Engineer: The target is the ribonuclease P protein component from Oscillospiraceae: MSDALTLKEKREFSRAYKRGRSFVSPLLVTYVIKNNSNNLRYGITTGKKIGKAVQRNRARRVIRAAFYMLEGNLKQGYDIVFVARGKTPYVKSTEVLSCMQSHLKTAGLIIED

The starting binder is a nanobody, numbered sequentially: ELQLVESGGGLVQAGGSLTVSCAASGMKISGRAMGWSRQAPGKERELVAAIFKSYPPQYADTVKGRFTISRDNAKNTLYLQMNSLKPEDTAMYYCAKLDTTGVNSVQYWGQGTQVTVSG

Predicted complex (target, then binder):
């Protein structure tokens, strides 16, 4: 069971899209914005371009797996929105992890020891 | 500041078991993505096991079912239990912090601990 909280409301996604920093790769788009809490929260969106329900569900699963592999290394106090791209359903979660880690490192969310 | 000190290596016969340990200081390993990497002579380094906050531990296919990664948060120590050892498991074993760029990036601290499997 994940310790990270999920975004629940449309306005939380909209806030990330409109006011957050964005990072784009062929497999993933990542939006990051600081929140006013001591929590790390995330959401995943898939669009019609991804495909049918099977493809959209797979895209969500590979993104979630990548995030959970990385989550223990992330700072608290941020909302993250991940957006699947056309190729996302067809790759392994480790491929998504690589670009996700790059995005979050550039965004400054990786804990430095 | 961060130090990862591996120990517990040695010579063991094929089919035997061995546990290697990694004492960490300068960071708490609780909840962090950590792993074990190994390097045999003339070969590239290989991540063999990873442990995460919530995600299930992951293993390289070559060691799955034989190796178990674990940690003791109170002692700030990472472990690798290696069973049914084979000569091809012979390598220097390194404790790894999994938070650098790239796919399954590994950081190495200290000299590692040598595991030699004979027979």

Analyst: Nothing here is measured; all structures and effects on binding are computed predictions.

Engineer: Binder G31 in CDR1 grazes target G72, and binder F52 in CDR2 rests against target M69. Does G31->R with F52->L improve binding?

Analyst: No, predicted binding is far worse, with no reliable pose. Arginine may crowd the site, or leucine may cover the methionine poorly.

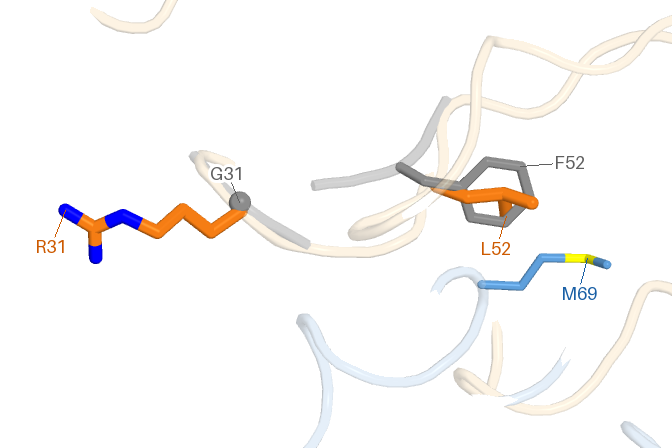
G31->R and F52->L overlaid on the baseline pose near target M69, with old side chains gray, new ones orange and target residues blue. These views use one predicted model apiece and draw its polar contacts as dashes; the description keeps to bonds found in a majority of the models.

Engineer: Binder S54 hydrogen-bonds to target E71, and binder Y55 lies against target A65, Y68 and M69. Would S54->Y with Y55->R strengthen the grip?

Analyst: No, the modelled grip weakens greatly, and placement becomes uncertain. Charged arginine plausibly suits that hydrophobic helical patch poorly, though either mutation could be responsible.

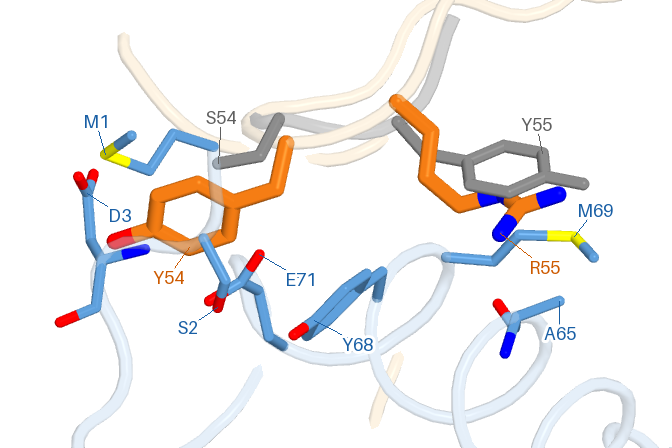
S54->Y and Y55->R overlaid on the baseline pose near target A65, Y68, M69 and E71.

Engineer: Binder K53 leans on target E71 and G72, while D99 in CDR3 brushes target Q101. Is K53->H with D99->L bad news for binding?

Analyst: Yes, it's predicted to be bad news. Histidine hydrogen-bonds to target D3, but leucine only skims target L70, N73 and Q101. Binder A33 loses its backbone hydrogen bond to target N73, which may outweigh the gain.

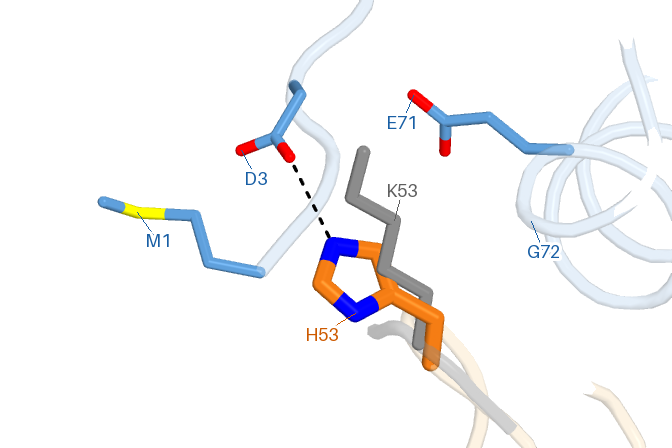
K53->H beside target M1, D3, E71 and G72.

Engineer: Binder R32 hydrogen-bonds to target N73, contacts I111 and forms a salt bridge with D113. Say whether R32->Y, with Y55->R at the helical patch, raises binding.

Analyst: It doesn't; computed binding drops steeply. No dependable pose emerges, perhaps because a charge pair and aromatic packing disappear together.

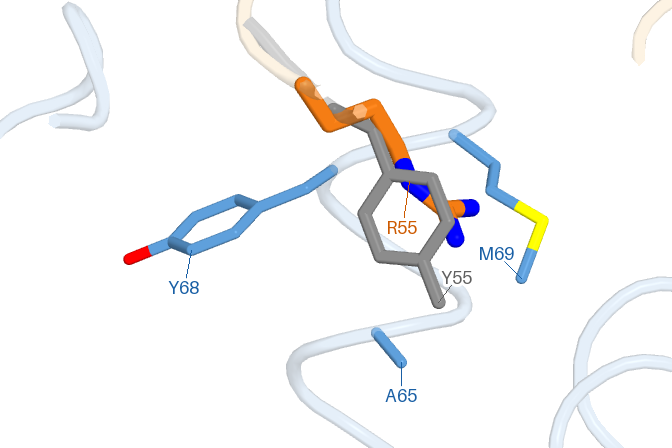
Y55->R overlaid on the baseline pose near target A65, Y68 and M69.

Engineer: Binder D99 hardly reaches target Q101. Does the D99->Y variant bind less or more avidly than the baseline?

Analyst: More avidly, by prediction, so it becomes the baseline. Binder Y99 makes backbone hydrogen bonds with target N73 and Q101 and nestles against L97, although binder K97 loses its packing against target D113. A large uncharged residue probably suits this partly hydrophobic spot better than aspartate.

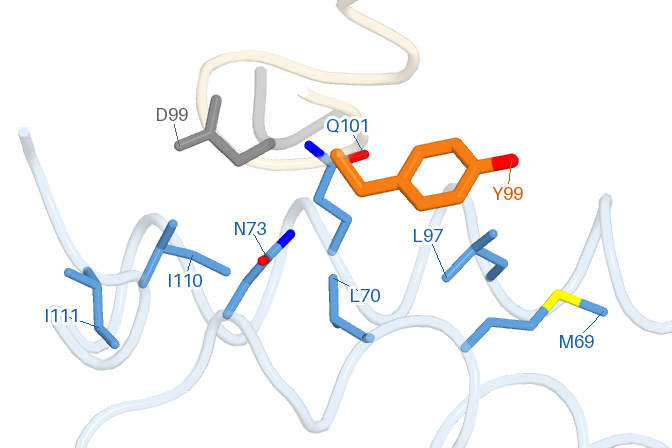
D99->Y among target M69, L70, N73, L97 and Q101.

Engineer: Binder T101 grazes target Q101, with which binder G102 makes a backbone hydrogen bond. Does T101->S with G102->L improve binding?

Analyst: No, expected binding is much worse. Serine brushes target M69 and L97, and leucine meets target S98. Binder T100 gains contacts with target Q101, but binder Y99 trades its target L97 packing and Q101 bond for contact with I110, suggesting an unfavorable loop shift.

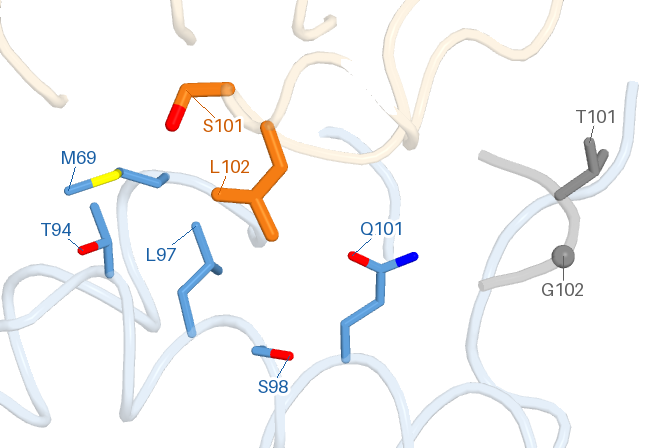
T101->S and G102->L near target M69, L97, S98 and Q101, with the old binder overlaid on the new pose.

Engineer: Binder V103 sits against target S98, and binder N104 hydrogen-bonds to target S98 and Q101. Would V103->I with N104->G strengthen the grip?

Analyst: No, the predicted grip is far weaker. Neither replacement keeps a consistent target contact. Glycine removes a hydrogen-bonding side chain and may loosen CDR3, though isoleucine could contribute.

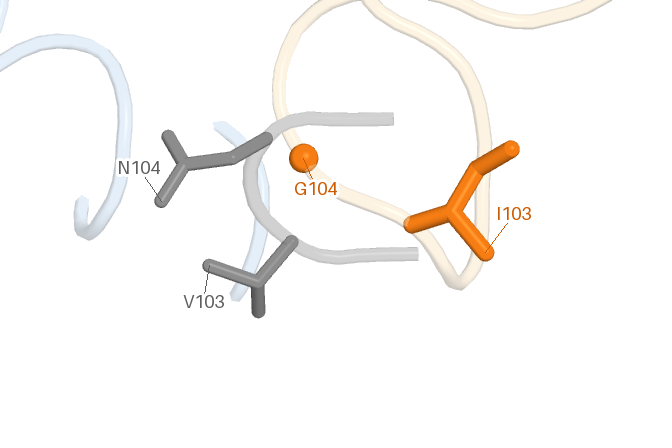
V103->I and N104->G, with the old binder overlaid on the new pose.

Engineer: Binder Y55 covers the helical patch, and binder Y99 engages target N73, L97 and Q101. Is Y55->F with Y99->Q bad news?

Analyst: Yes, very bad news for modelled binding, with no trustworthy pose. The missing hydroxyl at 55 or the missing ring at 99 could be the cause.

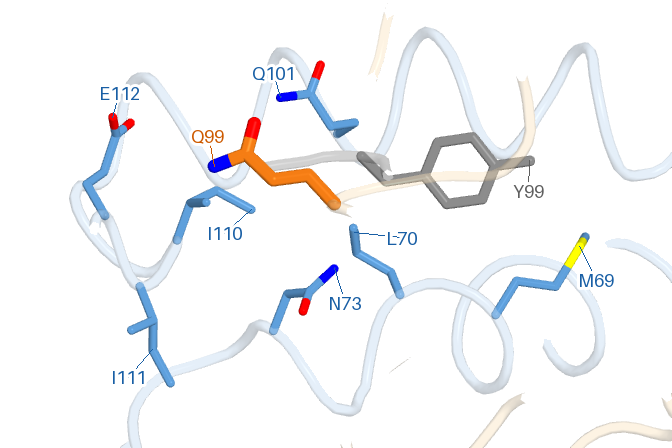
Y99->Q near target M69, L70, N73 and Q101.

Engineer: Binder R32 holds target N73, I111 and D113, and binder Y99 also bonds to target N73. Say whether R32->K with Y99->L raises binding.

Analyst: It doesn't; predicted binding falls sharply. Lysine merely skims target G72, N73 and I111, while leucine rests on N73. The salt bridge vanishes despite the retained charge, so arginine's shape may matter.

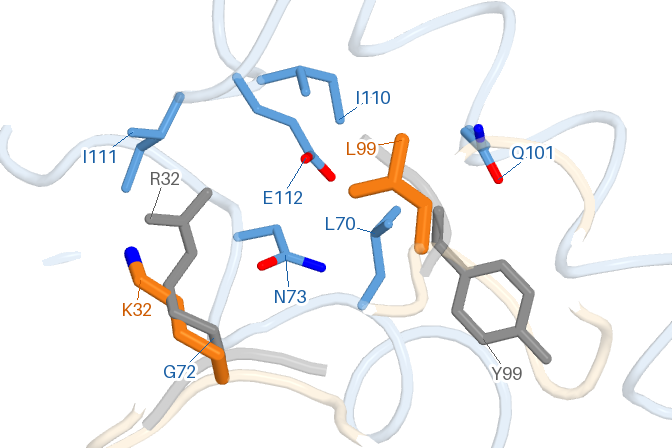
R32->K and Y99->L near target G72, N73, Q101 and I111.

Engineer: Binder S54 bonds to target E71, next to binder Y55 on the helical patch. Does S54->W with Y55->M bind less or more avidly?

Analyst: Far less avidly, by prediction, and without a settled pose. Tryptophan may be too bulky, or methionine a poor substitute for a flat ring.

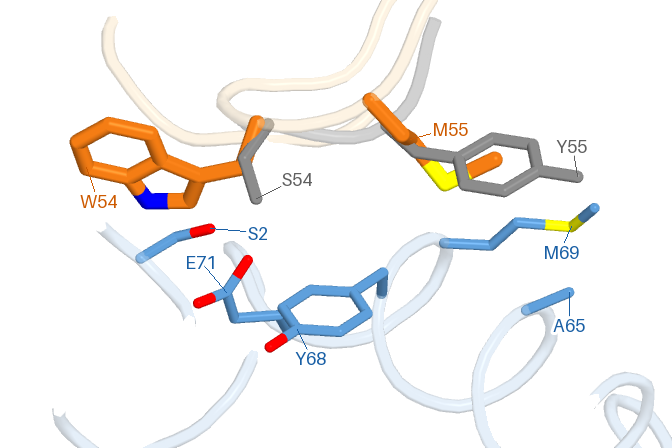
S54->W and Y55->M overlaid on the baseline pose near target A65, Y68, M69 and E71.

Engineer: Binder Y99 and N104 both make backbone hydrogen bonds with target Q101. Does Y99->H with N104->G improve binding?

Analyst: No, computed binding is far worse, and the pose is uncertain. Both variants containing N104->G fare badly, which casts suspicion on it without isolating it.

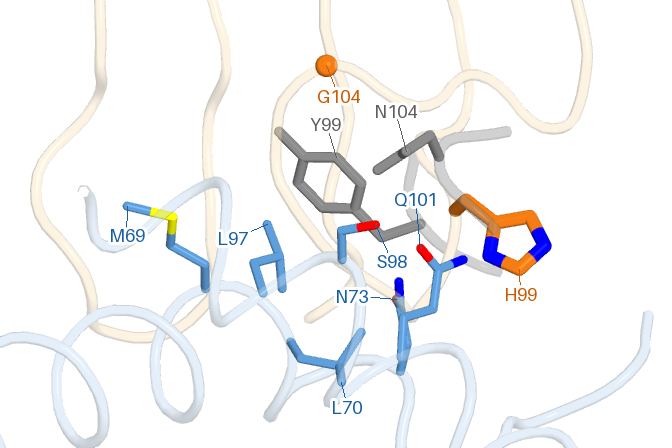
Y99->H and N104->G overlaid on the baseline pose near target N73, L97, S98 and Q101.

Engineer: Would Y99->L alone, replacing the tyrosine that contacts target N73, L97 and Q101, strengthen the grip?

Analyst: No, it weakens the predicted grip. Leucine only brushes target M69, L70, N73, L97 and Q101. In this loop, it apparently sits too loosely to preserve the backbone bonds.

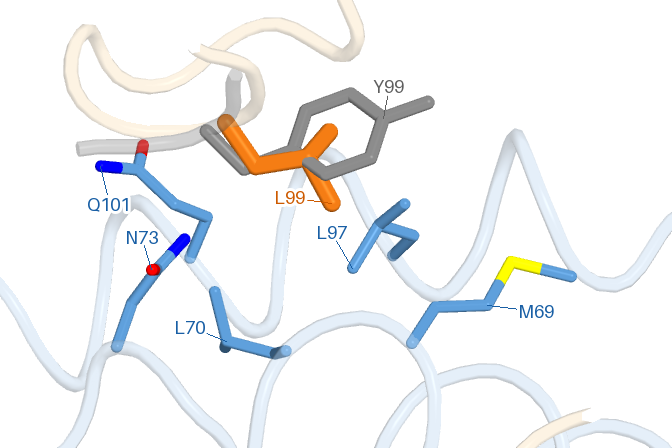
Y99->L among target M69, L70, N73, L97 and Q101.

Engineer: Binder K53 contacts target E71 and G72, and binder S54 bonds to that same glutamate. Is K53->H with S54->R bad news?

Analyst: No, it's good news for predicted binding, and both join Y99 in the baseline. Histidine touches target M1 and E71 and hydrogen-bonds to D3. Arginine forms salt bridges with target D3 and E71, lies against Y68 and bonds to A4's backbone. Pairing with both acids probably helps, though neither mutation appears alone.

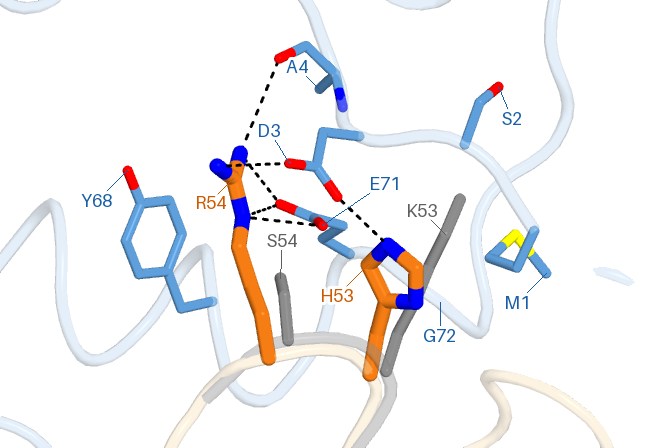
K53->H and S54->R among target M1, D3, A4, Y68 and E71.

Engineer: Say whether R32->F, replacing the arginine that holds target N73, I111 and D113, raises binding.

Analyst: It doesn't; modelled binding is much lower. Phenylalanine lies against target G72, N73 and I111 but supplies neither hydrogen bond nor salt bridge. Binder M27 and K97 also lose target D113, suggesting that arginine organizes this cluster.

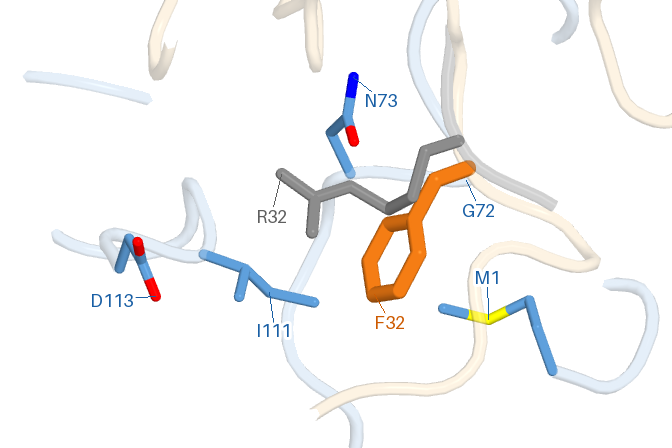
R32->F near target G72, N73, I111 and D113.

Engineer: In the current baseline, binder G102 only grazes target Q101. Does the G102->N variant bind less or more avidly?

Analyst: Much less avidly, by prediction. Asparagine finds no steady contact, although binder K97 gains packing against target D113, and binder Y99 and T100 against target Q101. These contacts don't explain the drop; the loop may need glycine's backbone freedom.

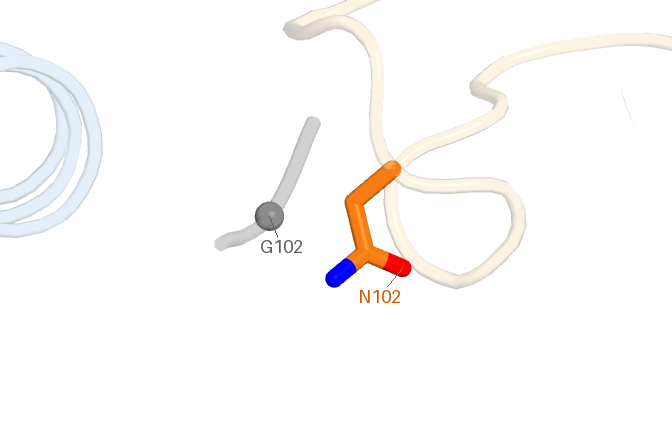
G102->N, with the old binder overlaid on the new pose.

Engineer: Binder Y55 spans target A65, Y68 and M69. Does Y55->V improve binding?

Analyst: No, expected binding is far worse, with no reliable placement. Short, branched valine probably cannot cover the surface that tyrosine does.

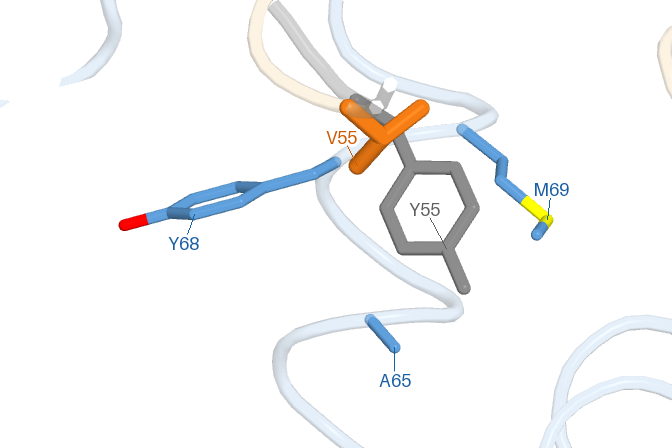
Y55->V overlaid on the baseline pose near target A65, Y68 and M69.

Engineer: Binder Y99 engages target N73, L97 and Q101, while binder T101 skims target Q101 and K105. Would Y99->L with T101->A strengthen the grip?

Analyst: Yes, it strengthens predicted binding, and both are kept. Leucine fits against target M69, L70, L97 and Q101, retaining the backbone bond to N73. Alanine makes a backbone hydrogen bond with target K105 and contacts I110 and E112. Since Y99->L alone hurts an earlier baseline, the smaller alanine may let the loop seat leucine more snugly.

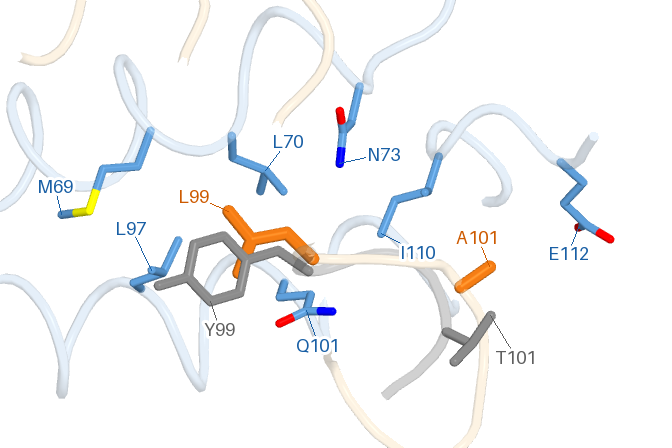
Y99->L and T101->A among target M69, L70, N73, L97, Q101, I110 and E112.

Engineer: Which design is best overall?

Analyst: The one carrying K53->H, S54->R, D99->L and T101->A, which has a confidently modelled interface and is predicted to bind far better than the start: ELQLVESGGGLVQAGGSLTVSCAASGMKISGRAMGWSRQAPGKERELVAAIFHRYPPQYADTVKGRFTISRDNAKNTLYLQMNSLKPEDTAMYYCAKLLTAGVNSVQYWGQGTQVTVSG

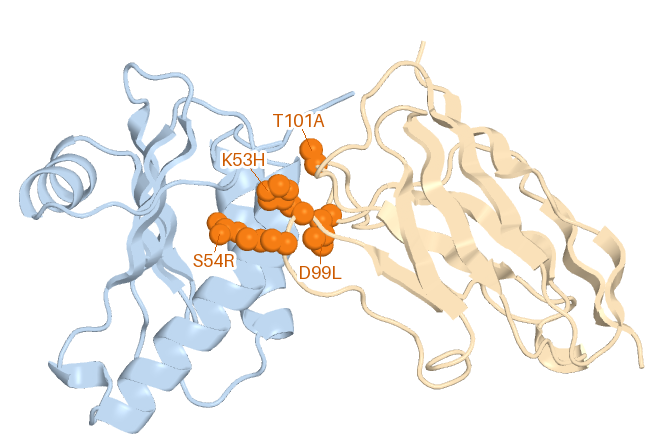
The final complex, with the target pale blue, the binder pale orange and side chains differing from the start as orange spheres.

Engineer: What does this target want from a binder?

Analyst: The predictions favor hydrophobic packing flanked by charge pairs. In CDR1, they favor arginine at 32, engaging target N73 and D113. In CDR2, they favor aromatic F52 and Y55 around target M69, with binder H53 and R54 facing the acidic target residues D3 and E71.

In CDR3, they favor leucine at 99 against target M69, L70 and L97 when paired with alanine at binder 101; alongside threonine, tyrosine does better. Backbone hydrogen bonds with target N73, Q101 and K105 suggest that loop shape matters too.

They disfavor replacing binder R32 or Y55 and putting leucine or asparagine in place of binder G102. Binder F52, V103 and N104 also look worth keeping, though that evidence comes only from paired mutations.